Mutating a minibinder against TonB

The target is the energy transducer TonB from Burkholderiales, or possibly one domain of it.

Target sequence: MTEGQVQYVRQPTPAFPSISRRLGESGKVVVGIYFSADGFAKRVVLQQSSGFDRLDKAALDAAITAQVTPIRRPGANAETMYLLAAPFNFVLN

Starting binder sequence: NELERRRRARRKFREFREMIAPVQRRARENGLDPELVLEASLRRLLNIAEEVEEEGFDAREAVEQQLPNLRPFAEDYGLEEKFEELARKYGFRQ

Modelled complex:
């Protein structure tokens, strides 16, 4: 089974905070999402900050809604988690 | 167009309601941290309120209608103080 077989069932889409848009805040956030083998997000961690707390939190909040197709790998059990990096680009305009 | 803006606001709150139950269920059944769920839910509600108010829609009643969907979840996980702290911080009222 290859990495290319993991696909989003529910792709996280952050809401661009209204205050951030008004203040001209933008940037990239990378969130690490830990998925169970069944594809449910269990934990999220900030891997790369945009430099703006509002954007970072919007990405973390969106990441908890993520779901992927089940991950089938030899030797996995119910406690196995898979870490995927999820980039979120907050672009003005 | 004011009518289109009001329709957009109603859709945002409807989508919020439709999102909550699955995410709360993930905390109950799949080990998603319930504090993360509560924080994300209240922050999303604030963002929606800010968006619709910037367009001239009074979000007060629509926000208040969402709180009963969140308070029992907070109580189930002992997060009442966190819920009240955030609601107060965001200006949500009963």
């Amino acid at each position: 089974m290859t990495e290319g077989q993991v696909q989003y069932v529910r792709q996280p889409t952050p809401a661009f905070p209204s205050i951030s848009r008004r203040l001209g805040e933008s940037g990239k956030v990378v969130v690490g999402i830990y998925f169970s083998a069944d594809g449910f997000a269990k934990r999220v961690v900030l891997q790369q900050s945009s430099g703006f707390d509002r954007l970072d939190k919007a990405a973390l909040d969106a990441a908890i809604t993520a779901q992927v197709t089940p991950i089938r790998r030899p030797g996995a059990n119910a406690e196995t988690m898979y870490l995927l990096a999820a980039p979120f680009n907050f672009v003005l305009n | 167009n004011e009518l289109e803006r009001r329709r957009r606001a109603r859709r945002k709150f409807r989508e919020f309601r439709e999102m909550i139950a699955p995410v709360q269920r993930r905390a109950r059944e799949n080990g998603l941290d319930p504090e993360l769920v509560l924080e994300a839910s209240l922050r999303r509600l604030l963002n929606i309120a800010e968006e619709v108010e910037e367009e001239g829609f009074d979000a007060r009643e629509a926000v208040e209608q969402q709180l009963p969907n969140l308070r029992p979840f907070a109580e189930d996980y002992g997060l009442e103080e966190k819920f009240e702290e955030l609601a107060r911080k965001y200006g949500f009222r009963q």

All structures here are computed, and every verdict on binding is a prediction drawn from a modeled interface, with nothing measured.

Q: What do V37->T and R43->Y, both in the binder's second helix, do to the starting design?

A: They bring a large predicted loss. In the starting design, our first parent, V37 only grazes target I64, while binder R43 lies against target K57 and forms a salt bridge with target D61. The candidate has no reliable docked position. Tyrosine cannot supply that positive charge, a plausible cause, though threonine may contribute. The parent stays.

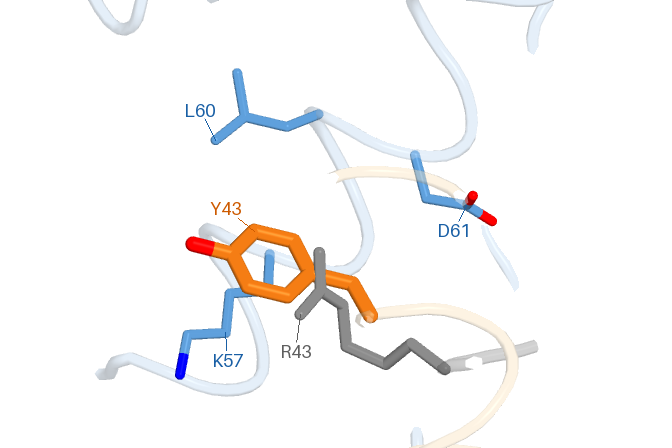
R43->Y beside target K57, L60 and D61, with the old side chain in gray, the new one in orange and target residues in blue. Here and below, any dashes link polar atoms that lie close in one sampled model; only those that persist from model to model count as bonds in the text.

Q: How does the second helix take L36->I together with E51->M?

A: Predicted affinity decreases, so neither is kept. L36 brushes target V44 and I64, whereas isoleucine holds no lasting contact. M51, like the glutamate, skims target F16 and S18, and adds a light touch on R21. Elsewhere, binder M19, R44 and N47 gain contacts, but R26 loses hydrogen bonds to the backbone of target I64 and T65. The two mutations' effects cannot be separated.

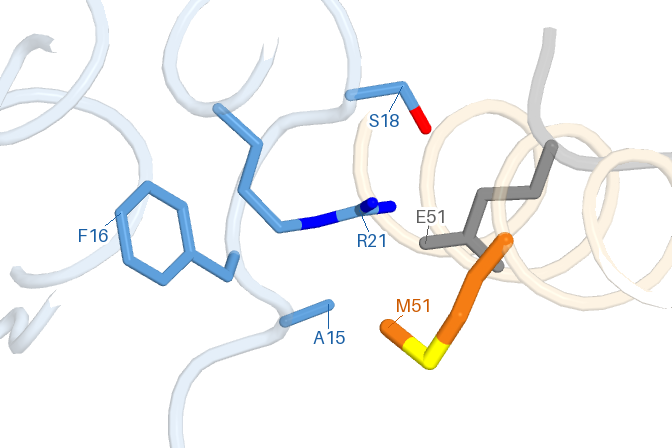
E51->M near target A15, F16, S18 and R21.

Q: What about G31->K, in the loop after the first helix?

A: This is a predicted loss, and the parent stands. The glycine hardly reaches target K42, and lysine makes a new salt bridge with target D38. However, binder N30 leaves target F40, and R26 loses hydrogen bonds to the backbone of target T65 and A66. The loop may need glycine's flexibility to seat its neighbors.

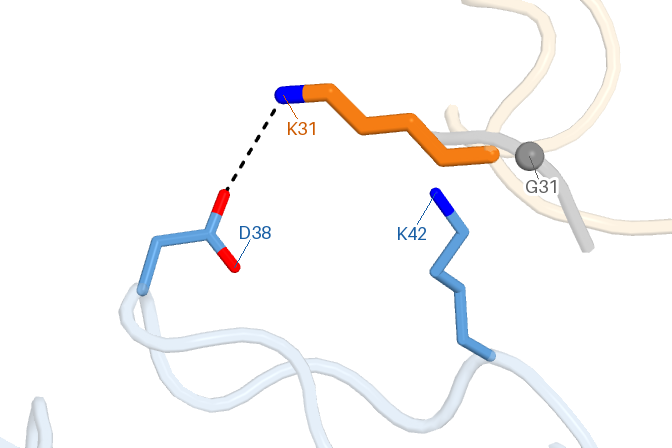
G31->K with target D38 and K42.

Q: What happens with R43->M alone?

A: Predicted affinity decreases sharply. Methionine keeps a long side chain that could rest on target K57, but it cannot pair with target D61, and no convincing complex forms. With the tyrosine result, this suggests that the positive charge matters. Arginine stays.

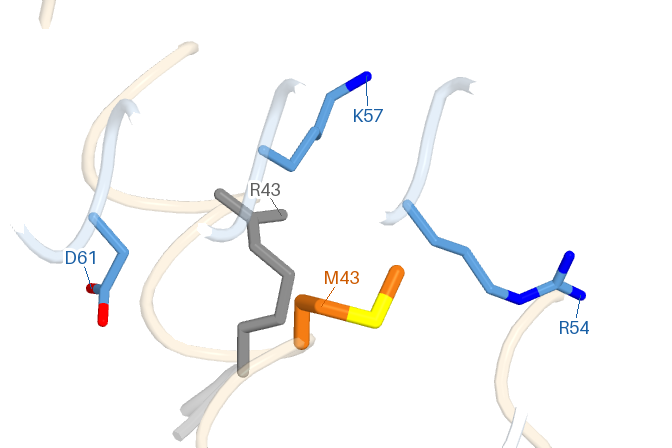
R43->M near target R54, K57 and D61.

Q: How does the binder fare with E50->D and E51->D, which shorten adjacent acids in the second helix?

A: The pair gives a predicted loss and is dropped. E50 rests on target I19, while D50 sits against S18. D51 turns a faint contact with target F16 and S18 into a hydrogen bond to S18. Binder R26 also loses its bonds to target T65 and A66. Both charges survive, so reduced reach or aspartate's weaker helix preference may be responsible.

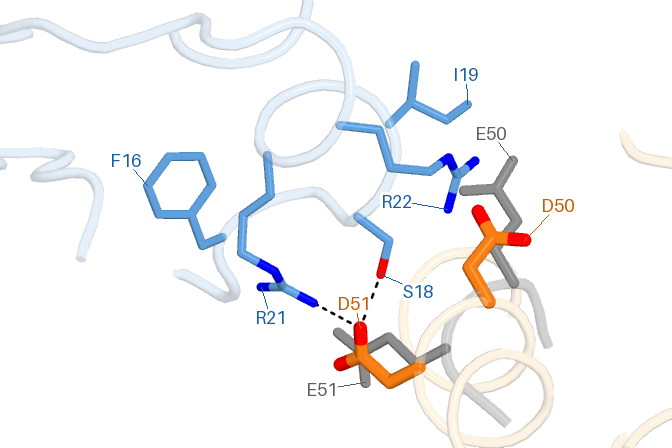
E50->D and E51->D beside target F16, S18, I19, R21 and R22.

Q: What does L70->I do in the third helix?

A: Predicted affinity increases, and this candidate becomes the parent. Neither side chain has a persistent contact with the target, though binder R26 now also leans on target T65. The branched isoleucine might adjust how the helices fit together, but the contacts do not really explain the gain.

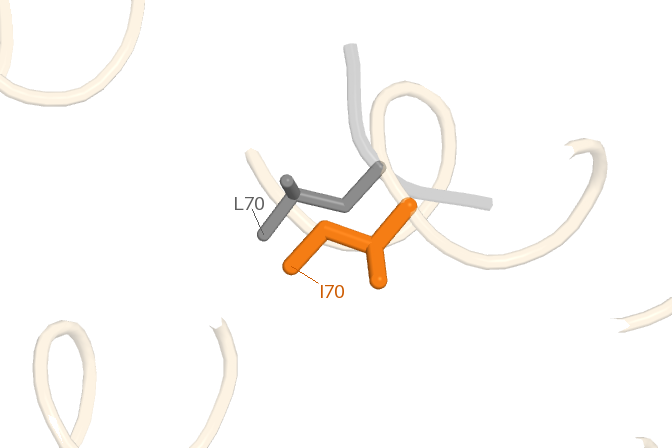
L70->I, with no target residue close enough to draw.

Q: What follows from pairing A40->G with E54->R in the second helix?

A: The result is a large predicted loss, and the parent is unchanged. Binder A40 nestles against target D61, and E54 forms a salt bridge with target R22. The candidate finds no dependable binding position. Glycine removes the methyl group and tends to loosen helices, while arginine sets a positive charge opposite another. Either could be enough.

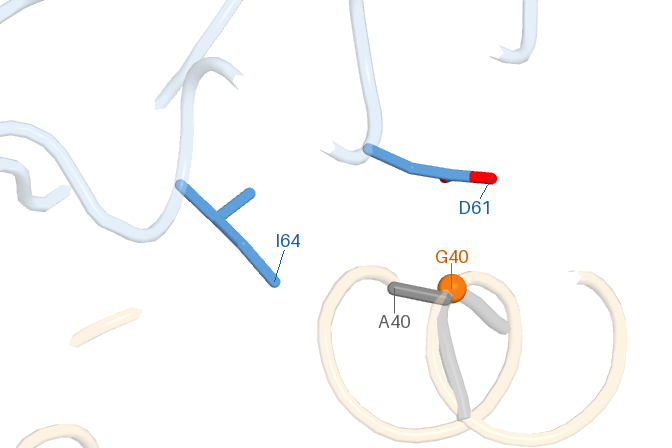
A40->G laid onto the parent's pose, with target D61 and I64.

Q: And M19->G, in the first helix?

A: Predicted affinity decreases, so methionine stays. Neither residue holds a steady target contact here, and the candidate even gains a backbone hydrogen bond between binder N30 and target K42. The contacts leave the loss unexplained, though glycine may destabilize the helix.

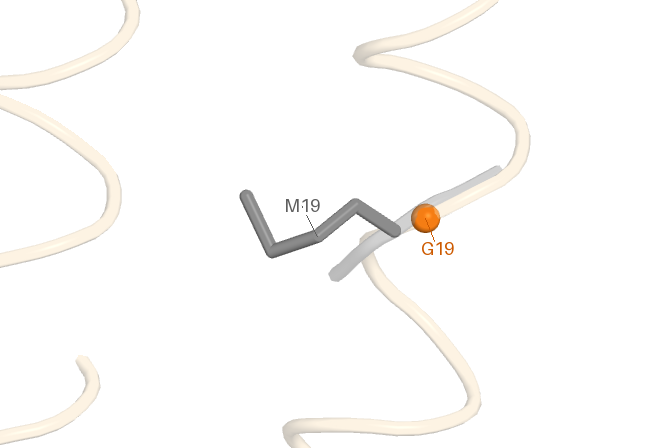
M19->G, with no target residue near enough to be shown.

Q: How does E50->I work out in the second helix?

A: It causes a large predicted loss and is set aside. Since E50 rests on target I19, a hydrophobic replacement looks reasonable, yet the model cannot place the complex with confidence. Glutamate's flexible reach, or its charge near target R21 and R22, may count for more than a greasy surface.

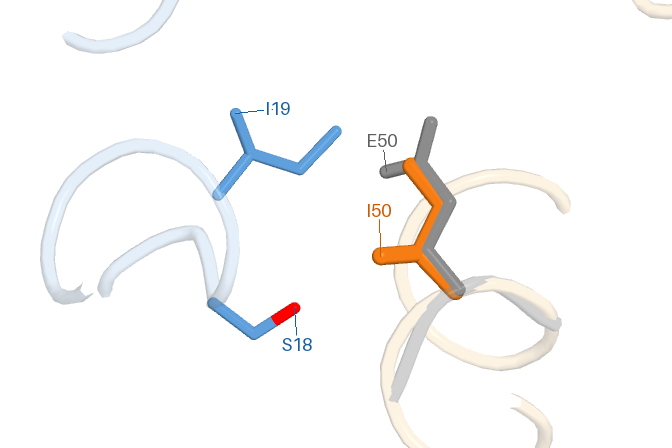
E50->I overlaid on the parent's pose, beside target S18 and I19.

Q: What comes of V23->F in the first helix plus E51->L in the second?

A: Predicted affinity decreases steeply, and both are discarded. In the parent, V23 just reaches target T65 and E51 skims target F16 and S18. With the mutations, there is no trustworthy bound arrangement. The aromatic ring may be too bulky, or the lost acid may matter, and this pair cannot tell us which.

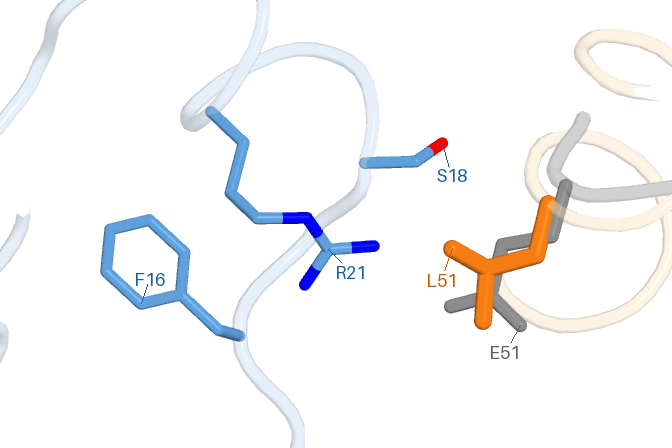
E51->L placed on the parent's pose, near target F16, S18 and R21.

Q: What is the effect of R26->N in the first helix?

A: It yields a predicted gain, and N26 joins I70 in the parent. Arginine lies on target F40 and T65 and hydrogen bonds to the backbone of I64, T65 and A66, but it also sits close to the like charge of target R10. Asparagine keeps the F40 contact and bonds to the backbone of target A41 instead.

Binder M19 and V23 now settle on target T65, and P22 on target R10, while L32, L36 and E50 lose some packing. A smaller, neutral residue probably relieves the repulsion and lets this helix sit more comfortably.

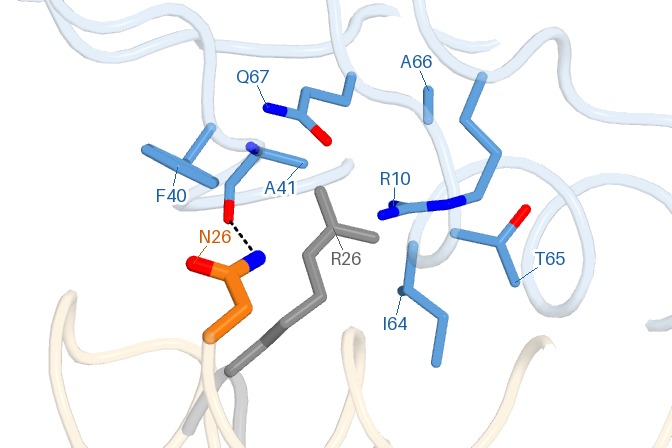
R26->N among target R10, F40, A41, I64, T65, A66 and Q67.

Q: One turn along that helix, what does N30->M do?

A: Here the predicted loss is large. N30 lies against target F40, and although methionine often suits aromatic neighbors, no credible complex emerges. The position may need a polar group as well as a packing surface. The parent keeps its asparagine.

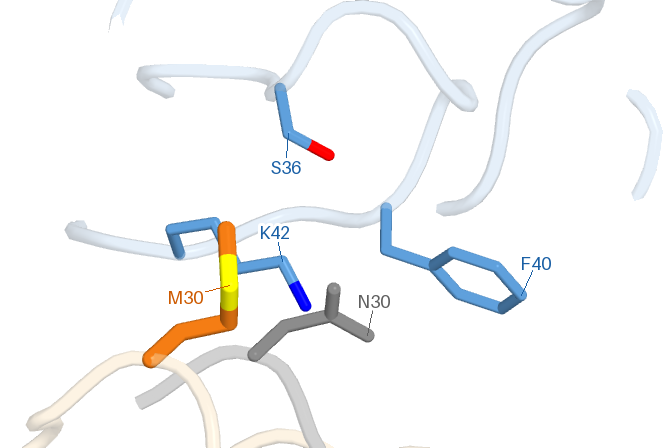
N30->M near target S36, F40 and K42.

Q: What if the first helix carries both V23->L and N30->Q?

A: Predicted affinity increases, and both pass into the parent. Valine touches target T65, while the longer leucine covers I64 too. Glutamine keeps the contact with target F40 and, unlike methionine, retains an amide.

Binder L32 now rests on target K42, D33 makes a backbone-to-backbone hydrogen bond with K42, and L36 meets target V44. Contacts from binder M19, P22 and N26 fall away. A closer fit along the target's strand may explain the gain, but neither mutation can be credited alone.

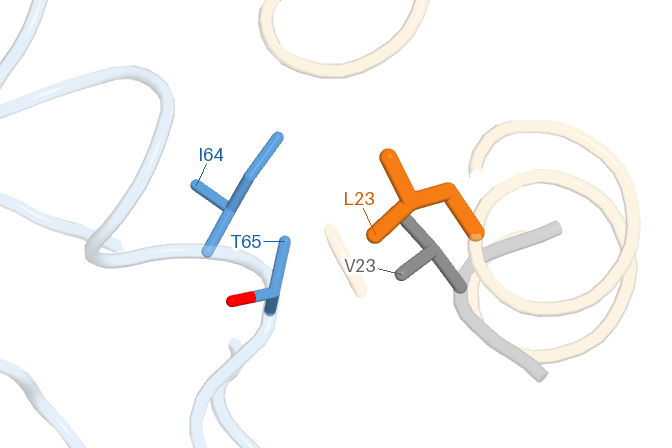
V23->L with target I64 and T65.

Q: How does the second helix respond to A40->I?

A: Predicted affinity decreases greatly, so alanine remains. Isoleucine adds target I64 to alanine's contact with D61, and binder Q30 gains a backbone bond to target K42. But binder D33 loses its bond to K42, L36 leaves target V44, and E50 leaves target I19. The extra bulk seems to wedge the helix away from its other partners.

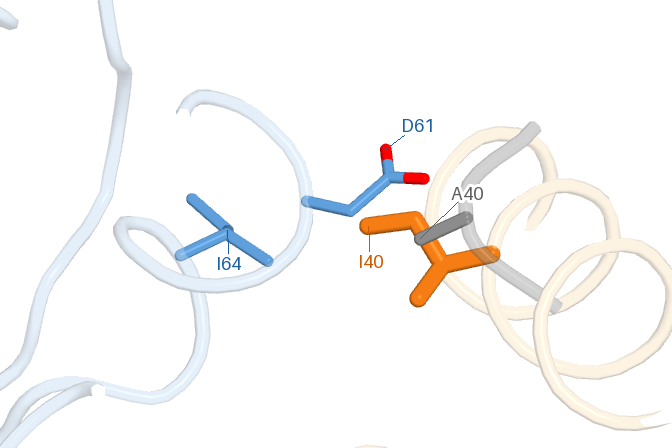
A40->I against target D61 and I64.

Q: What does E50->N do in the same helix?

A: A large predicted loss follows, and glutamate stays. E50 lies on target I19, whereas the asparagine candidate has no well-defined docking. The similarly sized aspartate still docked, albeit in an earlier parent and with a second mutation. That points to negative charge being useful here, as the isoleucine result also suggests.

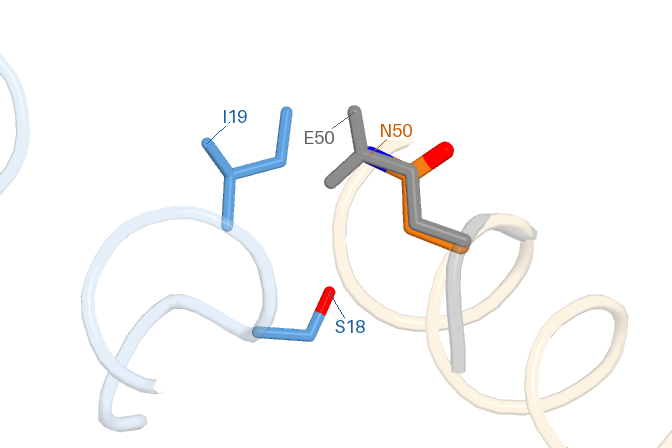
E50->N superimposed on the parent's pose, next to target S18 and I19.

Q: How about L36->E with E51->H, both in the second helix?

A: Together they give a large predicted loss and are not kept. L36 covers target V44 and I64, while E51 only brushes target F16 and S18. No reliable complex remains. Putting a charge on that hydrophobic patch is a likely cost, although histidine's part is unknown.

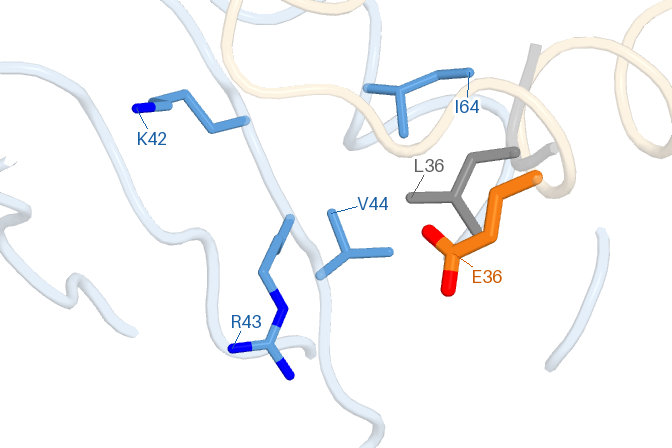
L36->E on the parent's pose, with target K42, R43, V44 and I64.

Q: What do L23->V in the first helix and D33->V in the following loop do?

A: Predicted affinity decreases by a wide margin, leaving the parent in place. L23 spans target I64 and T65, and D33 bonds to target K42 through its backbone. The candidate lacks a convincing bound position. Earlier parents docked with V23, so suspicion falls on V33, whose branched side chain may distort the loop, but that mutation is not tested alone.

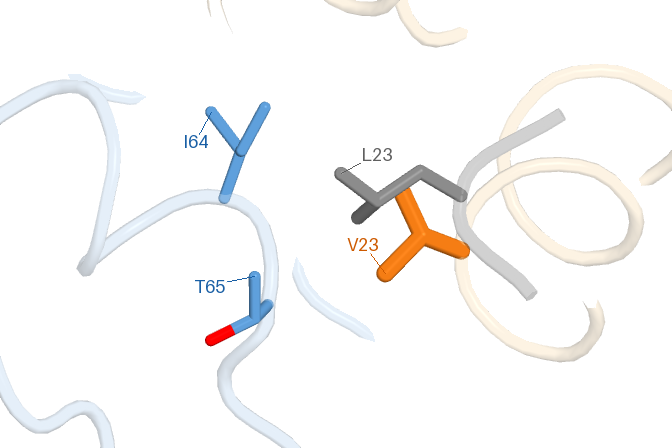
L23->V beside target I64 and T65.

The best design overall carries V23->L, R26->N, N30->Q and L70->I. Its interface is modeled with confidence, and it shows a large predicted gain over the start.

Final binder sequence: NELERRRRARRKFREFREMIAPLQRNAREQGLDPELVLEASLRRLLNIAEEVEEEGFDAREAVEQQLPNIRPFAEDYGLEEKFEELARKYGFRQ

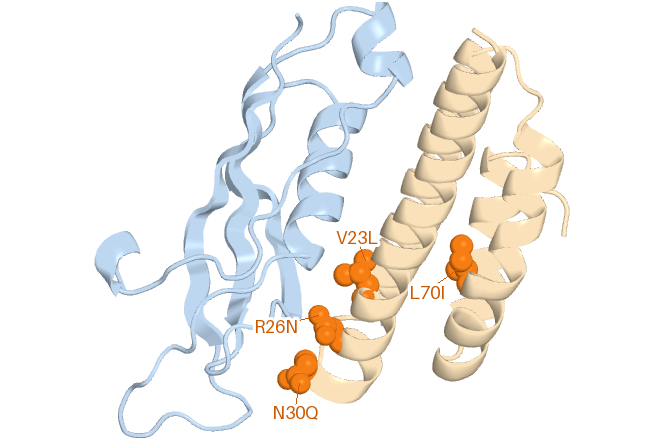
The final complex, with the target in pale blue, the binder in pale orange and side chains that differ from the start as orange spheres.

For this target, the predictions favor hydrophobic side chains around target I64. Binder L23 covers I64 and T65, L32 lies on K42 and I64, and L36 meets V44 and I64. Nearby, they favor an amide at binder position 30 against target F40, and a loop that keeps G31 and lets the D33 backbone pair with target K42. Small, neutral asparagine is preferred to arginine at 26, near target R10. Isoleucine is favored at 70, for reasons the contacts do not reveal.

Along the binder's second helix, the predictions favor alanine at 40 and arginine at 43, both facing target D61, with R44 resting on target A15. Glutamate is preferred at 50, on target I19. E54 pairs with target R22 and hydrogen bonds to S18, though its only replacement came with another mutation.

The clearest things to avoid are removing the charge at binder 43 or 50, adding bulk at 40, and placing methionine at 30 or glycine at 19. Every candidate that replaces L36 or E51 also shows a predicted loss, but always as part of a pair. An added contact is no guarantee either, since K31 and I40 each make one while predicted affinity decreases.